Client: There is a cysteine in a loop of this target, with an arginine close by on either side. The target is a bacterial ribbon-helix-helix CopG domain-containing protein, and the binder is a nanobody.

Target: MQVTLYYNDEDQYLLELVDELAERERKSRSAVIMCILEEHFERGKRLGEILVDMRAITPQDVQEALVEQSSSSGNGPRRLGEILVARGCVRDETVRRALVVQGRYCRG

Starting nanobody: QLQLVESGGGLVQAGGSMRLSCAASGSDDDYSNGWHRQAPGKQRELVAAINDGGTYYDDSVKGRFTISRDNTKNTVYLQMNSLKVEDTAVYYCARRSYSYIPKIYWGQGTQVTVSS

The two are predicted to dock like this:
Amino acid sequence: MQVTLYYNDEDQYLLELVDELAERERKSRSAVIMCILEEHFERGKRLGEILVDMRAITPQDVQEALVEQSSSSGNGPRRLGEILVARGCVRDETVRRALVVQGRYCRG
Amino acid sequence: QLQLVESGGGLVQAGGSMRLSCAASGSDDDYSNGWHRQAPGKQRELVAAINDGGTYYDDSVKGRFTISRDNTKNTVYLQMNSLKVEDTAVYYCARRSYSYIPKIYWGQGTQVTVSS
């Protein structure tokens, strides 16, 4: 999949900075740009919010799973991702991907 | 085109048993399978689900209901035992896609009425 970016002379320095970061981290230009976008949109977000952004689940799915999580008794702690998988909302592999995204940008 | 057909509903006395069936035809896309119910004046609620990760049951039906599937018939079952009057509802089978934008396919619904 491919997109074209249009920019003017005042913006060219941003692409130069992207290219410098790409060389330093041994990544492609596209990989650096996508990392910057991902950080901008996903920094500080909870797992459920990331899964909604990914279009894997709906906000209602998150709300219902949170209600179930808070009302669990005697079964021990259940993570939101496990509840969402059990309810059939999302695959385990998609939850793992969202957890990786969350972990990259989790504020200390 | 995915089509879902429920069968097995009807009238049953409290304490009785009933088995619902949901036969699917059409696409072999990857779906999670579920049974929902809607009692009069209430929102439709998830009762049970079955997927590759296992089974799920709402607390109100645990120990009484069992979801299962027969992949050779592309059919999902809900065995309902020890039925209570509060189980009275229209029961819907559902398949939910794991696609980029989730889509849920519903059956037509089958009435289950539990009399005391």

Consultant: The structures and outcomes here are all computed predictions, so real binding may differ. Numbering runs sequentially along each chain, without an antibody scheme.

Client: What is the verdict on a candidate with S32V and N33G in CDR1 and R96Y in CDR3?

Consultant: Predicted to be detrimental. Neither it nor the starting nanobody can be placed reliably on the target, so contacts offer no explanation. The start remains the working design.

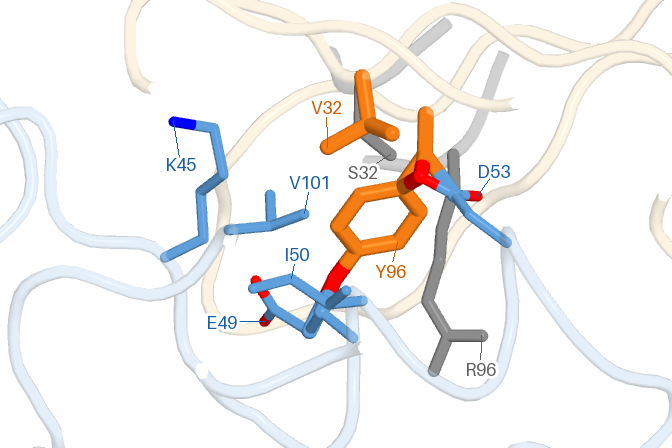
R96Y and S32V near target E49, I50 and D53, with the old binder laid onto the new pose, old side chains gray, new ones orange and target residues blue. Each close-up shows one of several predicted models, with close polar atoms joined by dashes; the text counts only contacts that most of the models share.

Client: Does R96L alone make a stronger or weaker binder?

Consultant: Weaker, by prediction. Leucine removes a positive charge, but there is still no dependable pose to interpret.

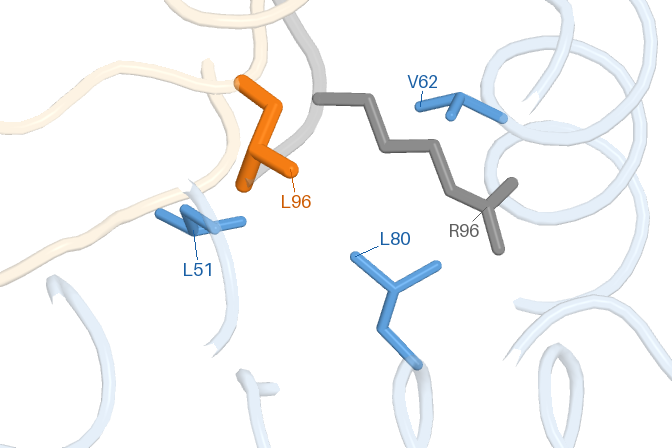
R96L near target L51, V62 and L80, with the old binder laid onto the new pose.

Client: How does S32Y rank against the working design?

Consultant: The working design is expected to bind more strongly. The placement stays uncertain, so I cannot say what the bulkier ring meets.

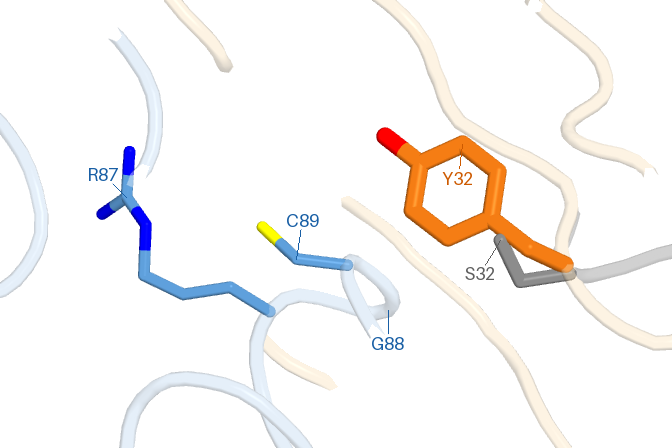
S32Y beside target R87, G88 and C89.

Client: Does the candidate with I101D, in CDR3, bind less well?

Consultant: No, it is predicted to bind better, and becomes the working design. A credible pose emerges, where D101 rests against target R55, forming a salt bridge and a backbone-to-backbone hydrogen bond. Pairing opposite charges may help locate the loop.

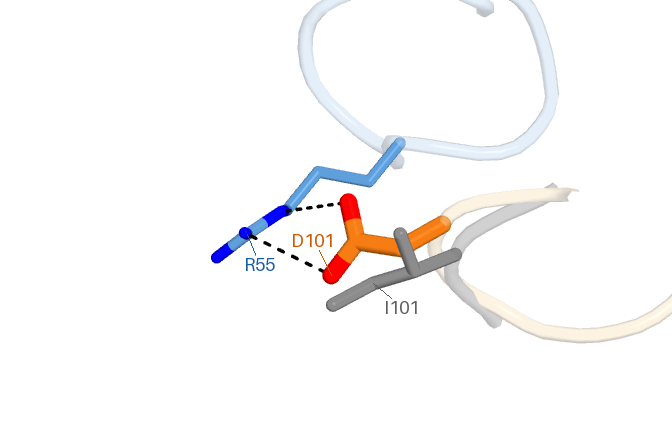
I101D beside target R55.

Client: Does D101P favour binding or disfavour it?

Consultant: It favours predicted binding, and is kept. Proline gives up the aspartate's contacts with target R55 and makes no lasting ones itself. Binder Y98 now meets target C89, binder P102 moves from target A56 to T58, and binder R96 loses its hydrogen bond to the C89 backbone. A stiffer loop may outweigh the lost salt bridge.

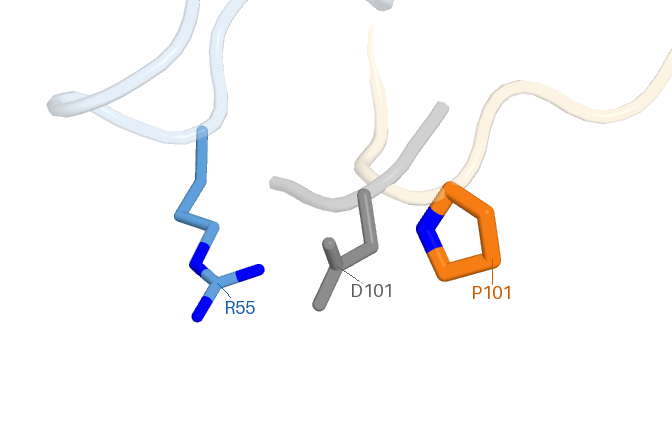
D101P beside target R55.

Client: Tell me whether D28I and N33D in CDR1, with P102L in CDR3, affect binding.

Consultant: They seem to: computed binding improves, and all are carried forward. Positions 28 and 33 have no stable contact before or after. Where P102 lay against target T58, L102 nestles against A56 and I57 and forms a backbone hydrogen bond with R55, plausibly using the amide hydrogen that proline lacks.

The pose shifts too. Binder D52 gains a salt bridge to target R91, the binder's R44 backbone bonds to target Q60, and binder R96 regains its bond to C89, while binder N51 loses one to the target's V85 backbone. No single mutation can be given the credit.

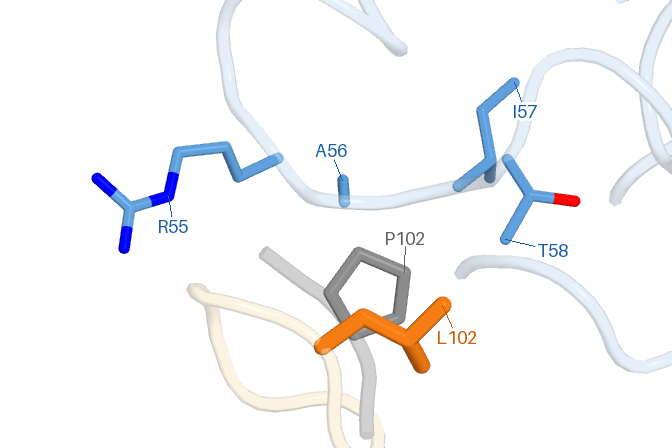
P102L near target R55, A56, I57 and T58, with the old binder laid onto the new pose.

Client: And the verdict on R96Y by itself?

Consultant: Highly detrimental in the prediction. R96 forms a salt bridge with target D61, leans on C89 and hydrogen-bonds to its backbone. Tyrosine cannot supply that charge, which may be why no reliable pose remains.

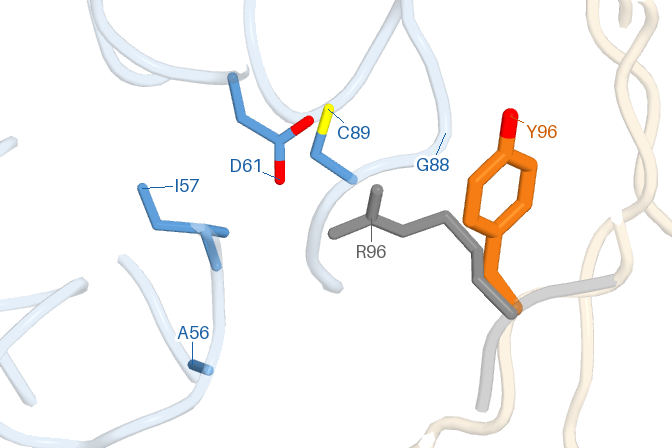
R96Y near target D61 and C89, with the variant laid onto the earlier pose.

Client: Is the R96M candidate stronger or weaker?

Consultant: Much weaker, as modelled, again without a trustworthy pose. Methionine is long and flexible but uncharged, suggesting that reach alone cannot replace arginine's polar contacts.

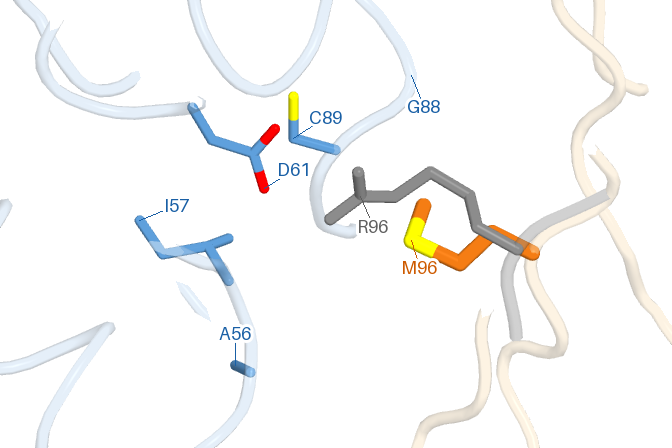
R96M near target D61 and C89, with the variant laid onto the earlier pose.

Client: Which binds more strongly, the working design or I104Q in CDR3?

Consultant: The working design, by prediction. I104 only grazes target T58, and glutamine finds no regular partner. So small a contact hardly explains the decline.

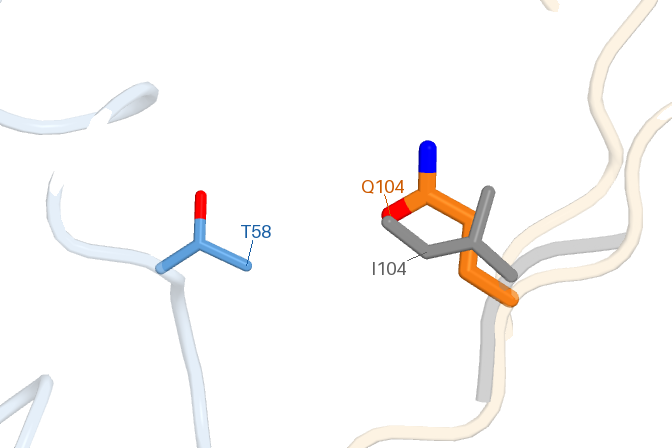
I104Q beside target T58.

Client: Does Y56D, in CDR2, make it bind less well?

Consultant: Yes, predicted binding is far poorer. Y56 lies against target E68, A86 and R87, hydrogen-bonding to E68 and R87. With aspartate the pose becomes uncertain, perhaps because the ring's packing is gone and a negative charge faces E68.

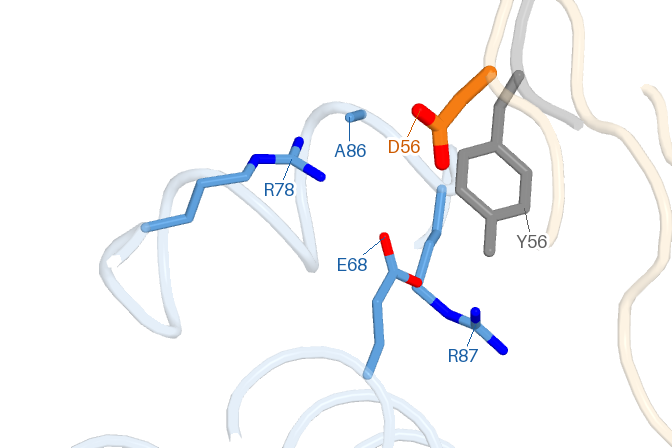
Y56D beside target E68, A86 and R87.

Client: Do D30Y in CDR1, with R96K and Y100L in CDR3, favour binding or disfavour it?

Consultant: They are expected to disfavour it heavily. K96 preserves the arginine's contacts, but Y30 merely brushes target R91, where D30 made a salt bridge. L100 keeps target A56 while losing R55 and R97. Binder D52 also loses its bridge to R91, and binder S32 and Y98 lose packing against target G88 and C89, respectively. Leaving R91 unpaired is a plausible cause, though this candidate cannot separate the mutations.

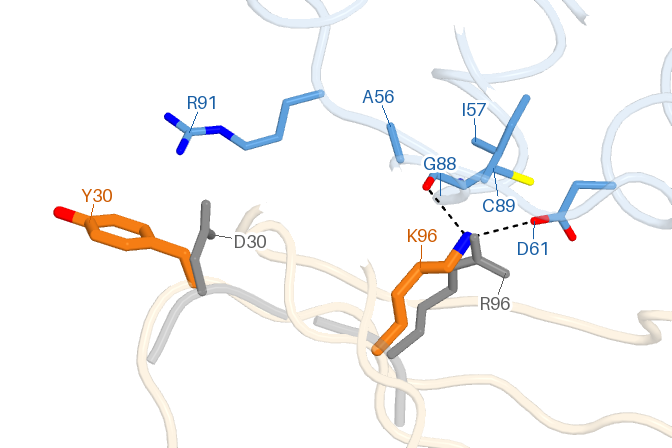
R96K and D30Y beside target D61, C89 and R91.

Client: Do D30E, R96V and L102V together affect binding?

Consultant: They appear to: modelled binding weakens sharply, leaving no dependable pose. The original residues engage target R91, D61 and C89, and the R55 to I57 loop. Given the other uncharged replacements at binder position 96, I suspect R96V, but any of them may contribute.

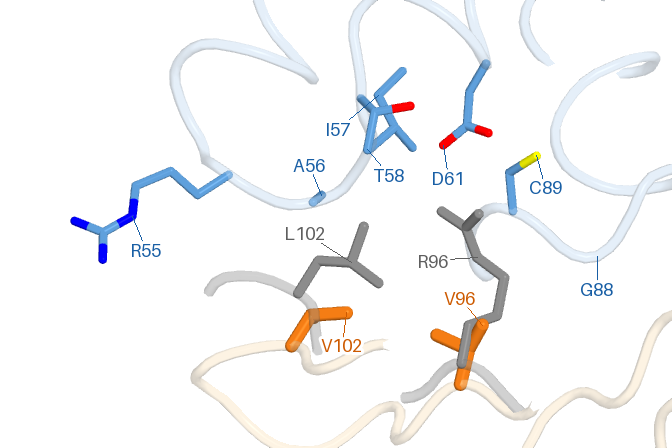
R96V and L102V near target A56, I57, D61 and C89, with the variant laid onto the earlier pose.

Client: Your verdict on S32E?

Consultant: Predicted to be very detrimental. The small S32 sits against target G88 and hydrogen-bonds to its backbone. Glutamate leaves the placement uncertain, possibly because a long, charged side chain fits badly so close to the loop.

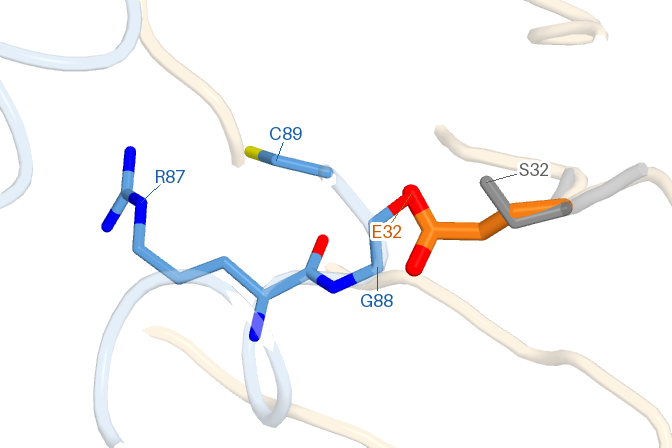
S32E near target R87, G88 and C89, with the variant laid onto the earlier pose.

Client: Is Y100T stronger or weaker than the working design?

Consultant: Weaker, as computed. Y100 rests on target R55 and A56 and hydrogen-bonds to R97, whereas threonine holds none of them and may be too short. Binder P101 picks up A56, but hydrogen bonds from binder R44, R96 and Y98 to the target disappear.

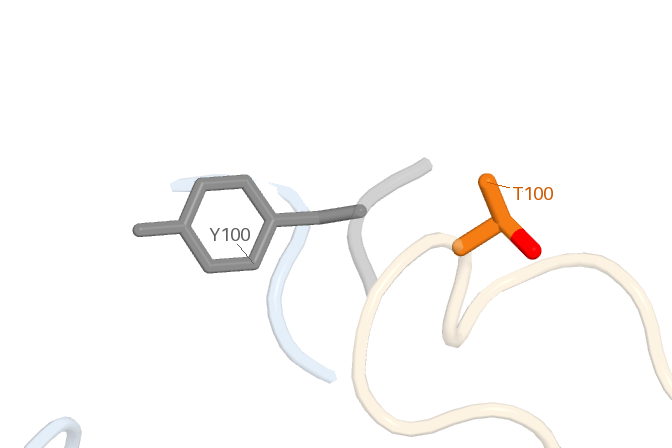
Y100T, with the old binder laid onto the new pose.

Client: Rank G53Y in CDR2, plus P101R and L102G, against the working design.

Consultant: The working design is predicted to bind far more strongly. G102 retains the backbone bond to target R55 but has no side chain for A56 and I57. R101 only skims R55, where proline now packs, and Y53 adds just a glancing contact with target R91. Binder D52 loses its bridge to R91 and binder Y98 releases target G88, although binder D30 gains packing against R91. Lost CDR3 packing and rigidity may matter, but no mutation is isolated.

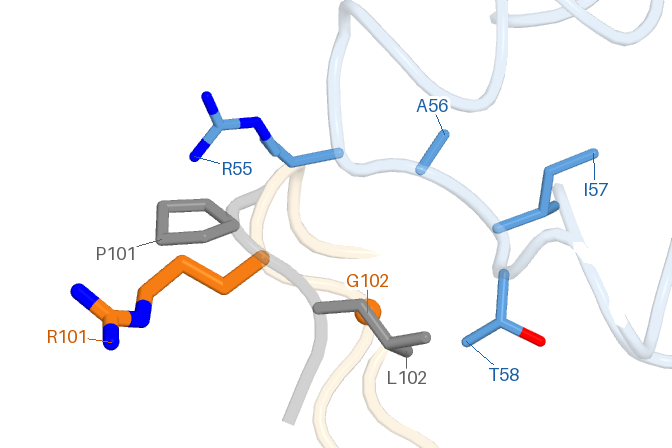
L102G and P101R beside target R55, A56, I57 and T58.

Client: Does the candidate with Y100L alone bind less well?

Consultant: No, it is expected to bind better, and becomes the working design. Leucine stays against target A56, giving up tyrosine's packing with R55 and hydrogen bond to R97. Those losses do not explain a gain, though leucine may suit A56 better than a large ring or a short, polar threonine. This also points toward D30Y, R96K or the combination as the earlier trouble.

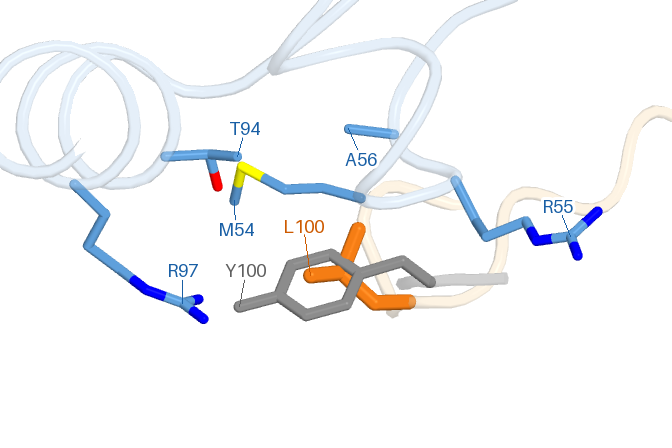
Y100L beside target R55, A56 and R97.

Client: Does N51D, in CDR2, favour binding or disfavour it?

Consultant: It strongly disfavours predicted binding. N51 lightly touches target R91, and D51 lightly touches G88 and R91, which leaves the drop unexplained. One possibility is a charge that sheds water without gaining a salt bridge.

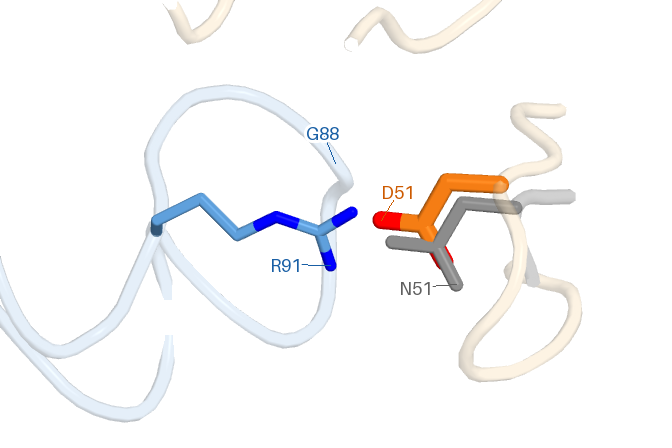
N51D beside target G88 and R91.

Client: Tell me whether Y56W affects binding.

Consultant: It doesn't appear to in the prediction, so tyrosine stays. Tryptophan keeps the packing against target E68, A86 and R87 and the hydrogen bond to E68, losing the one to R87. An aromatic surface seems more important than that bond.

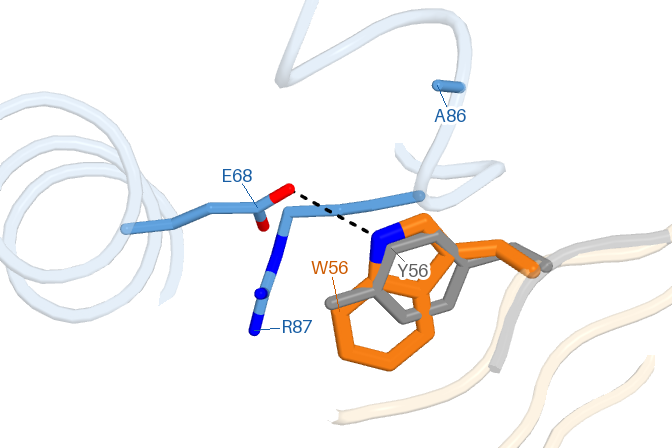
Y56W beside target E68, A86 and R87.

Client: Which design is best overall?

Consultant: The one carrying D28I, N33D, Y100L, I101P and P102L. It is predicted to bind far better than the start, with moderate confidence in its interface.

Final nanobody: QLQLVESGGGLVQAGGSMRLSCAASGSIDDYSDGWHRQAPGKQRELVAAINDGGTYYDDSVKGRFTISRDNTKNTVYLQMNSLKVEDTAVYYCARRSYSLPLKIYWGQGTQVTVSS

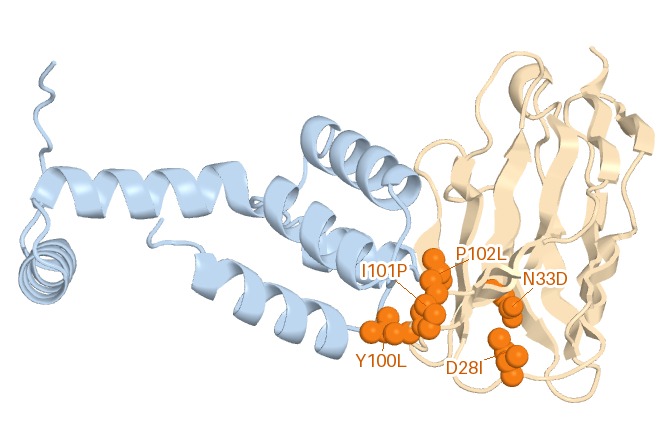
The final complex, with the target pale blue, the binder pale orange and side chains that differ from the start as orange spheres.

Client: So what does this target want from a binder?

Consultant: Around the target's cysteine loop, the predictions favour binder R96 linking D61 and C89, a small S32 against G88, and Y98 lying along G88 to R91. Acidic binder residues at 30 and 52 pair with target R91, although these and Y98 are supported by contacts rather than isolated mutations. Binder position 56 suits an aromatic ring against target E68, A86 and R87. For the target's R55 to I57 loop, the preference is a nonpolar leucine, proline, leucine stretch at binder positions 100 to 102, with a backbone hydrogen bond to R55.

On the binder, the predictions argue against uncharged replacements at 96, threonine at 100, glutamine at 104, and acids at 32, 51 or 56, even with target arginines nearby.